Biochemist: How does a binder cover a helical surface where greasy side chains lie among charged and hydrogen-bonding ones? Our target is a PucR C-terminal helix-turn-helix domain-containing protein from Eubacteriales, and the binder is a nanobody, numbered sequentially along its chain.

Target: MDKNLLHTGISFIENDLNISKTSSYLFLHRNTLIYRLEKIKEILGLDIKTFKDAFIFYISIKSYFISKP

Starting nanobody: QVQLQESGGGLEQAGDSLRLSCAASGLTSSIAAAGWFRQAPGKEREFVAYINFIFDVTYYTNSVKGRFTISRDNAKNTVYLQMNSLKPEDTAVYYCARSSRWGPPAPEGHYDYWGQGTQVTVSS

Predicted starting complex, target first:
């Protein structure tokens, strides 16, 4: 998975699932952010605009990278 | 506590290059990202560059893209800002910062630890 995509997903979640805030803080056009969220949904089957999928994504990604040596 | 120490600031001419360093010490295990900010006289402190330690992604403010490069030396707990093609507009106090957040580059409030700043002055 593209590490920029993972970073974008985590950023979105850490910015309260807010598209405008996240696109501003990442220096992205809103459409670019929306495209990346759709790519996450396409690849992982998770729509992280919803809390349940955002929670799964957040815990899964953090657990994977924390457990690396 | 994490302590940050900037170095490498100075007086340069337009077109020259300069490398800033930011060494971190203390309890750094929870740090996930670093940033550089700058403050020109009479202006608010502004975001310059960001590097994420988890995903190895970088972001830059538009005015420095292609000229500045942020990098990290994991073994030395040090982050660098390589500043090429310097302009008088780059004159500012440069601050390094660290964050335990995994994701948000730009807002100052997302950074937990700050250095004291190093002056960069660029004359024409």
């Amino acid at each position: 998975m593209d590490k920029n995509l993972l970073h974008t997903g985590i950023s979105f979640i850490e910015n309260d699932l807010n598209i405008s805030k996240t696109s501003s803080y990442l220096f992205l056009h809103r459409n670019t952010l929306i495209y990346r969220l759709e790519k996450i949904k396409e690849i992982l089957g998770l729509d992280i605009k919803t809390f349940k999928d955002a929670f799964i994504f957040y815990i899964s990604i953090k657990s994977y990278f924390i457990s690396k040596p | 506590q994490v302590q940050l120490q900037e170095s490498g600031g100075g007086l340069e001419q337009a077109g020259d290059s300069l490398r800033l360093s930011c060494a971190a010490s203390g309890l750094t295990s929870s740090i996930a990202a670093a940033g550089w900010f700058r403050q020109a006289p009479g202006k608010e402190r502004e975001f310059v560059a960001y590097i994420n330690f988890i995903f190895d992604v970088t972001y830059y403010t538009n005015s420095v893209k292609g000229r500045f490069t942020i990098s990290r030396d994991n073994a030395k707990n040090t982050v660098y800002l390589q500043m090429n093609s310097l302009k008088p507009e780059d004159t500012a106090v440069y601050y390094c910062a660290r964050s335990s957040r995994w994701g948000p580059p730009a807002p100052e409030g997302h950074y937990d630890y700050w250095g004291q700043g190093t002056q960069v002055t660029v004359s024409s």

Structural biologist: It has to bury hydrophobic surface while giving polar groups partners. Initially, CDR2 lies over target His7 and Phe65, while CDR3 reaches target Glu14 and Tyr25. All structures and outcomes here are computed, with no measurements behind them. Each mutant is compared with the parent sequence, meaning the best design so far.

Biochemist: What affinity change is expected for F55G with Y59M?

Structural biologist: A large predicted decrease. Binder Phe55 rests against target Leu6, His7, Ile10, Ile61 and Phe65, and binder Tyr59 against His7 and Leu26. The mutant cannot be placed reliably. Glycine plausibly leaves a hydrophobic patch bare, though either substitution could contribute.

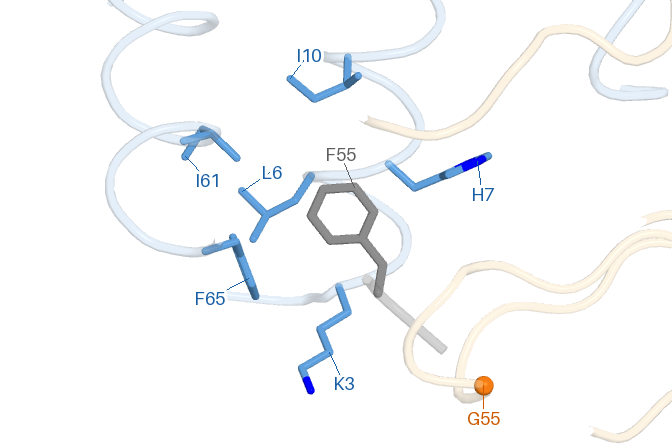
F55G overlaid on the parent pose near target Leu6, His7 and Phe65, with the old side chain gray, the new residue orange and target residues blue. Only one of the repeated predictions is pictured each time, with dashes for its possible hydrogen bonds; only those that persist from model to model count as bonds in the text.

Biochemist: Say we put G103S and P107G into CDR3. Gain, loss or no real change?

Structural biologist: A predicted loss. Binder Gly103 makes backbone hydrogen bonds to target His7 and Glu14, and Pro107 meets target Tyr25. No dependable pose emerges; serine might crowd the loop, while the new glycine might loosen it.

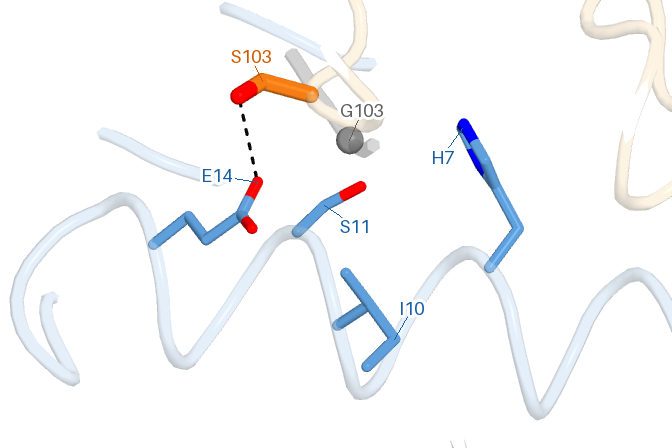
G103S with target His7, Ser11 and Glu14.

Biochemist: Is the Y50T, Y59Q mutant predicted to bind better?

Structural biologist: No, it is predicted far worse. Both CDR2 tyrosines lie against target His7, and Tyr50 hydrogen-bonds to it. Smaller polar groups may fail to enclose that ring, but their placement is uncertain.

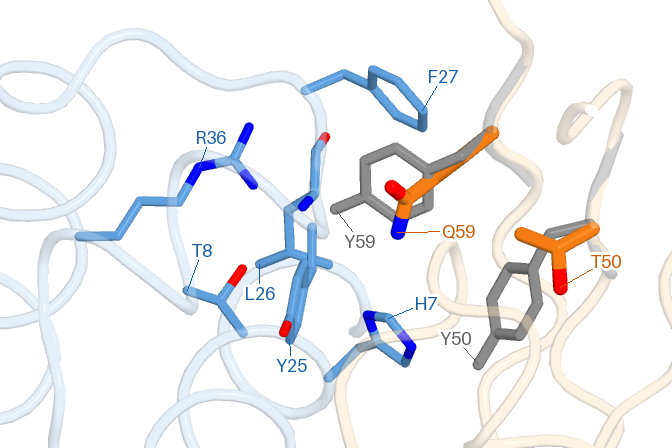
Y50T and Y59Q overlaid on the parent pose near target His7 and Leu26.

Biochemist: Which way does binding move with F55M and H110W?

Structural biologist: Sharply downward, by prediction. Methionine lacks the flat ring that binder Phe55 spreads over the hydrophobic patch, and tryptophan adds bulk where His110 meets target Tyr25. Without a trustworthy pose, either explanation is tentative.

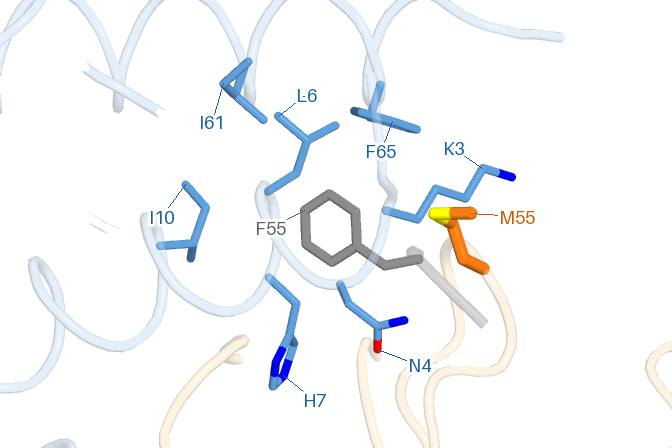
F55M overlaid on the parent pose near target Leu6, Ile10 and Phe65.

Biochemist: Does W102Y with A106I beat the parent sequence?

Structural biologist: No, it is modelled as a much poorer binder. In CDR3, Trp102 covers target Lys62, Phe65 and Ile66, and Ala106 fits against target Tyr25 and Phe27. Tyrosine may cover too little, or isoleucine demand too much room; the new arrangement is unresolved.

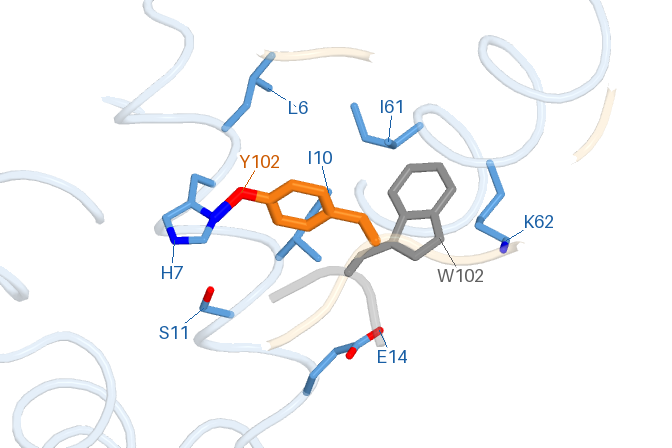
W102Y with target Ile10, Glu14 and Lys62.

Biochemist: What should Y59H and P104S do to affinity?

Structural biologist: An increase is predicted, and both carry forward. Binder Pro104 simply rests on target Asn15, whereas serine hydrogen-bonds to it and adds a backbone bond to target Ser11. Binder His59 only grazes target His7 and Leu26, so the new polar contacts may outweigh reduced packing.

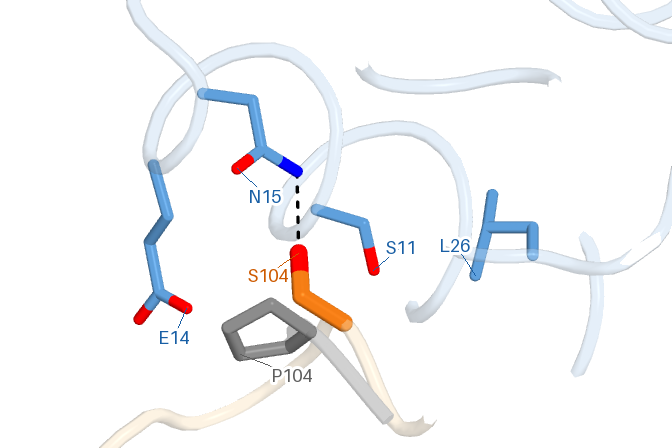
P104S with target Ser11 and Asn15.

Biochemist: Suppose we introduce W102L and S104A. Gain or loss?

Structural biologist: A large computed loss. Binder Leu102 keeps the backbone bond to target Glu14 and touches Ile10 and Lys62, but gives up Phe65 and Ile66. Binder Ala104 retains the bond to target Ser11 and drops Asn15. Elsewhere, binder His59 gains target Leu26, while Phe55 loses target Ile10. Thinner hydrophobic coverage is a plausible cause.

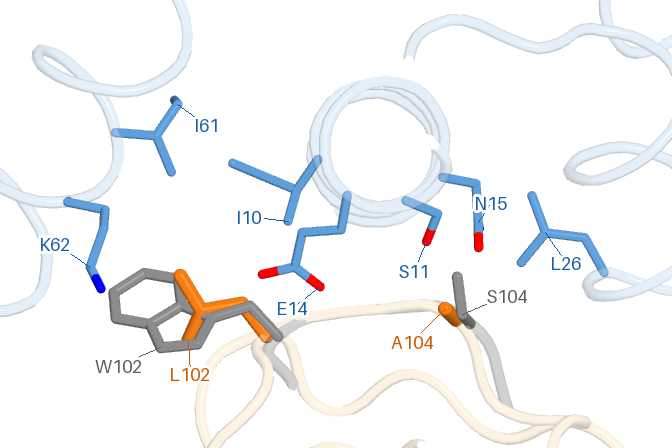
W102L and S104A with target Ser11, Glu14, Asn15 and Lys62.

Biochemist: Is I54L with P107E predicted to be better?

Structural biologist: No, far worse in the prediction, with no reliable pose. Binder Ile54 contacts target Phe65, and leucine changes its branching. Glutamate replaces a rigid proline with a flexible charge beside target Tyr25, which could unsettle CDR3.

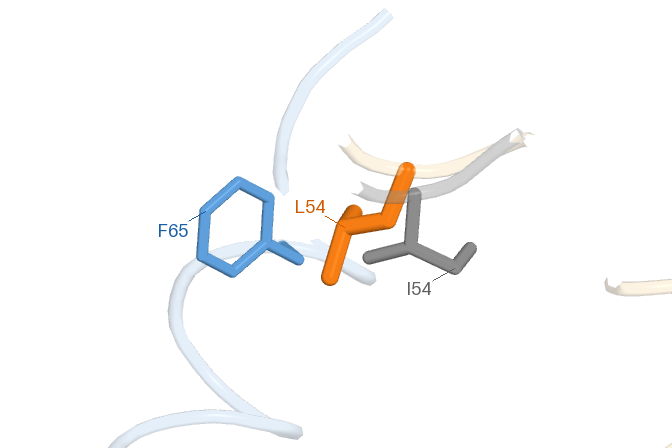
I54L overlaid on the parent pose beside target Phe65.

Biochemist: In which direction do N52R and W102F take binding?

Structural biologist: Steeply downward, as modelled. Arginine may be too long where binder Asn52 meets target His7, and phenylalanine offers less surface than tryptophan to target Lys62, Phe65 and Ile66. The mutant's geometry is too uncertain to distinguish these possibilities.

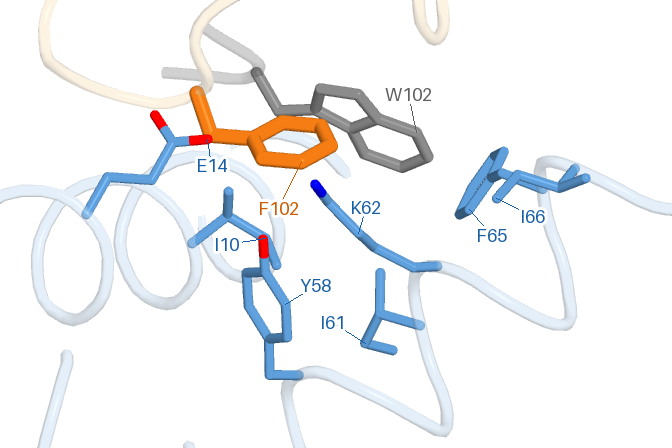
W102F overlaid on the parent pose near target Lys62, Phe65 and Ile66.

Biochemist: Is the I54V, D56S version better than the parent sequence?

Structural biologist: No, they are predicted to be on par, so the parent sequence stays. Valine preserves the contact with target Phe65. Binder Asp56 only brushes target Lys3 in this parent, so little seems lost when serine finds no lasting partner.

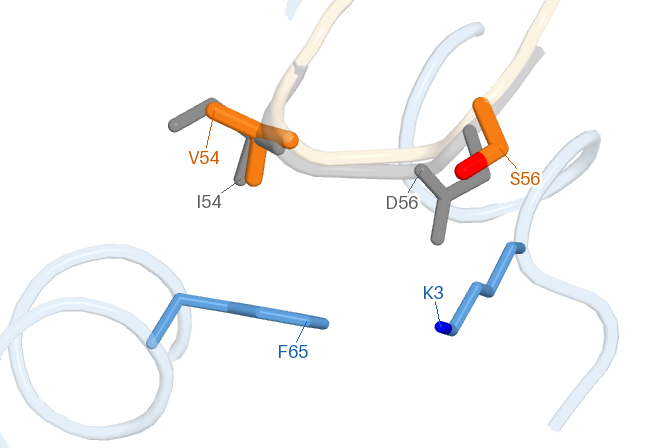
I54V and D56S with target Lys3 and Phe65.

Biochemist: What is the expected affinity change for S104A with H110D?

Structural biologist: A predicted increase, and both are kept. Binder Ala104 now makes backbone bonds to target Ser11 and Asn15 and nestles against Tyr25 and Leu26. Binder Asp110 leaves target Tyr25 and scarcely reaches Asn15, while Pro105 loses target Leu26. Alanine may combine polar and hydrophobic contacts well here. That points toward W102L as the trouble in its earlier pairing, although neither mutant isolates S104A.

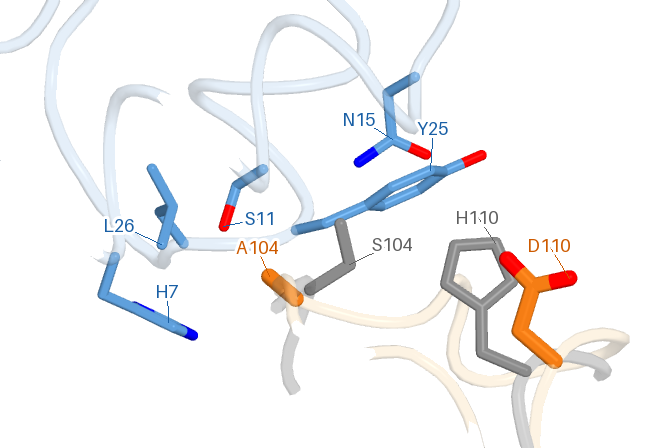
S104A and H110D with target Ser11, Asn15, Tyr25 and Leu26.

Biochemist: Say we add H59L and S99T. Gain, loss or neither?

Structural biologist: A modelled gain, making this the parent sequence. Binder His59 by now leans on target Phe27; leucine reaches both Leu26 and Phe27, a sensible hydrophobic match. Neither serine nor threonine at binder position 99 holds a target contact, but an indirect effect on CDR3 remains possible.

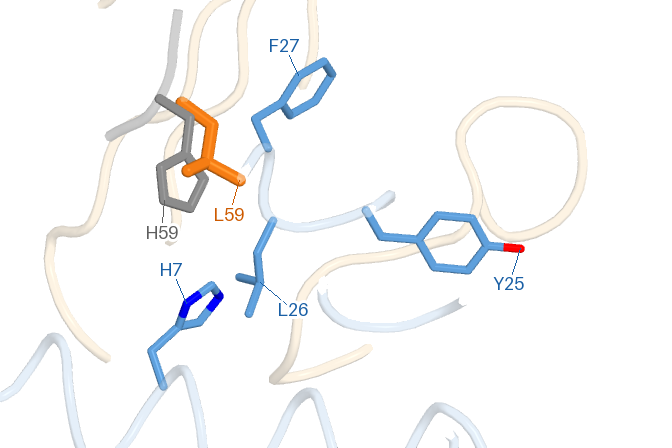
H59L with target Leu26 and Phe27.

Biochemist: Is F55L with A104G predicted to be the better binder?

Structural biologist: No, it is predicted much worse. Binder Leu55 retains target Leu6, His7 and Phe65 but loses Lys3, Ile10 and Ile61. Binder Gly104 makes backbone bonds to target His7 and Ser11, without alanine's packing or its bond to Asn15. Binder Pro105 also replaces Ala106 against target Tyr25. Both substitutions appear to strip away useful surface.

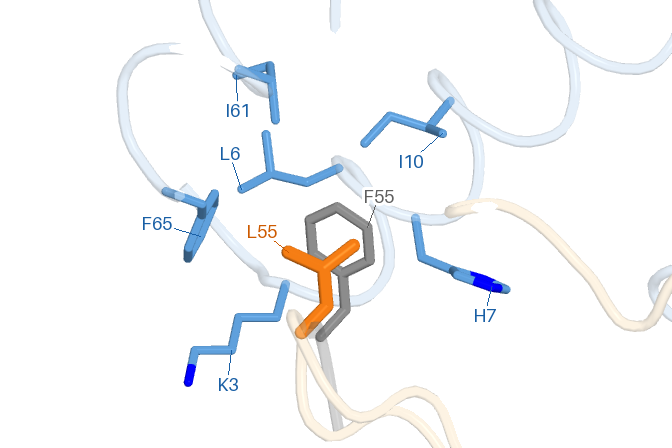
F55L with target Leu6, His7, Ile10, Ile61 and Phe65.

Biochemist: Which way does binding go with Y50Q and A104Q?

Structural biologist: Far downward, computationally. Binder Gln50 loses tyrosine's hydrogen bond and packing with target His7. Binder Gln104 merely skims target Glu14 and Tyr25, perhaps because it cannot fit where alanine sits.

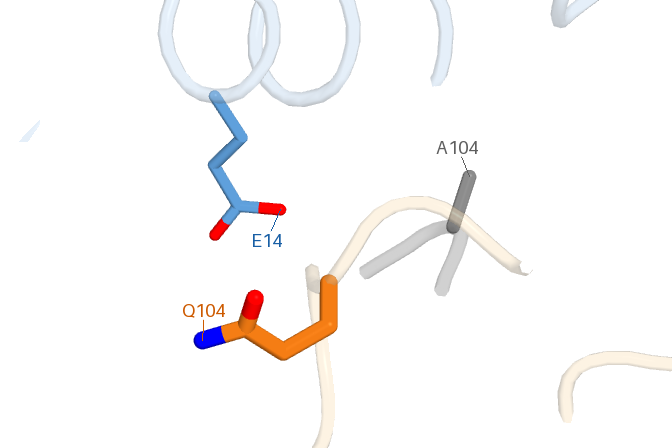
A104Q near target Glu14, with the parent binder overlaid on the new pose.

Biochemist: Does L59F with D110E improve on the parent sequence?

Structural biologist: No, its expected binding is far poorer. Binder Phe59 meets target His7 instead of Leu26 and Phe27, and Glu110 hardly contacts target Tyr25. In CDR3, Ala104 trades target Asn15 and Leu26 for a backbone bond to His7, Pro105 gains target Leu26 and Phe27, and Ala106 loses target Tyr25. The added bulk may reseat the loop unfavorably.

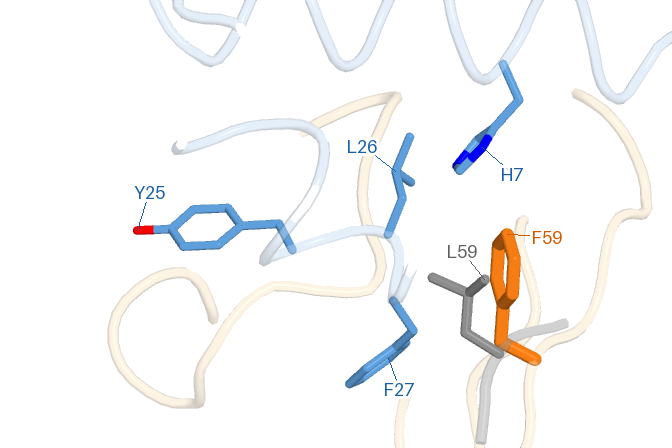
L59F with target His7, Leu26 and Phe27.

Biochemist: What affinity change is expected from L59Y and A104P?

Structural biologist: A large predicted decrease, with no convincing pose. Tyrosine is bulkier than the leucine beside target Leu26 and Phe27, and proline removes a backbone NH where alanine bonds to target Ser11 and Asn15. Both restore starting residues, consistent with the earlier gains involving these positions.

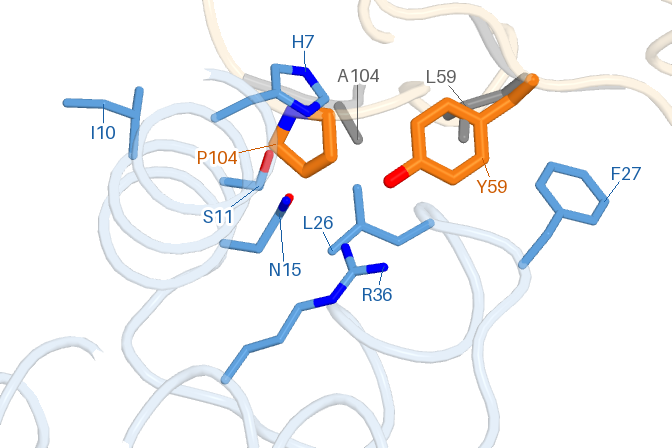
L59Y and A104P overlaid on the parent pose near target Ser11, Asn15, Leu26 and Phe27.

Biochemist: Which design comes out best overall?

Structural biologist: The one carrying Y59L, S99T, P104A and H110D relative to the start: QVQLQESGGGLEQAGDSLRLSCAASGLTSSIAAAGWFRQAPGKEREFVAYINFIFDVTLYTNSVKGRFTISRDNAKNTVYLQMNSLKPEDTAVYYCARTSRWGAPAPEGDYDYWGQGTQVTVSS

It is predicted to bind far better than the starting nanobody, with a confidently modelled interface. There, binder Arg101 also forms a salt bridge with target Glu14 and a hydrogen bond to Asn15, and binder Asp56 pairs with target Lys3.

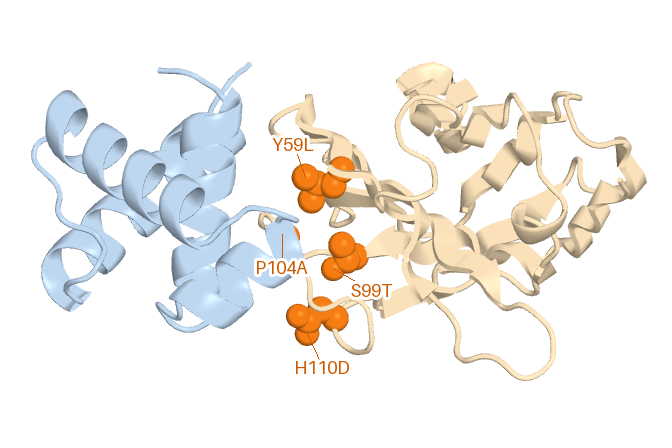
The final complex, with the target pale blue, the binder pale orange and side chains differing from the start as orange spheres.

Biochemist: So what does this target want from a binder?

Structural biologist: The predictions favor large aromatics, Phe55 and Trp102, over the patch around target Phe65, and Tyr50 against target His7. They favor leucine at binder position 59 for target Leu26 and Phe27, and compact Gly103 and Ala104 for backbone bonds with target Ser11, Glu14 and Asn15. Binder positions 54 and 56 tolerate valine and serine together. The predictions argue against shrinking those three aromatics, replacing Pro107, putting a large ring at 59, or exchanging Ala104 for glycine, glutamine or proline. Because the substitutions come in pairs, each single-position preference remains an inference.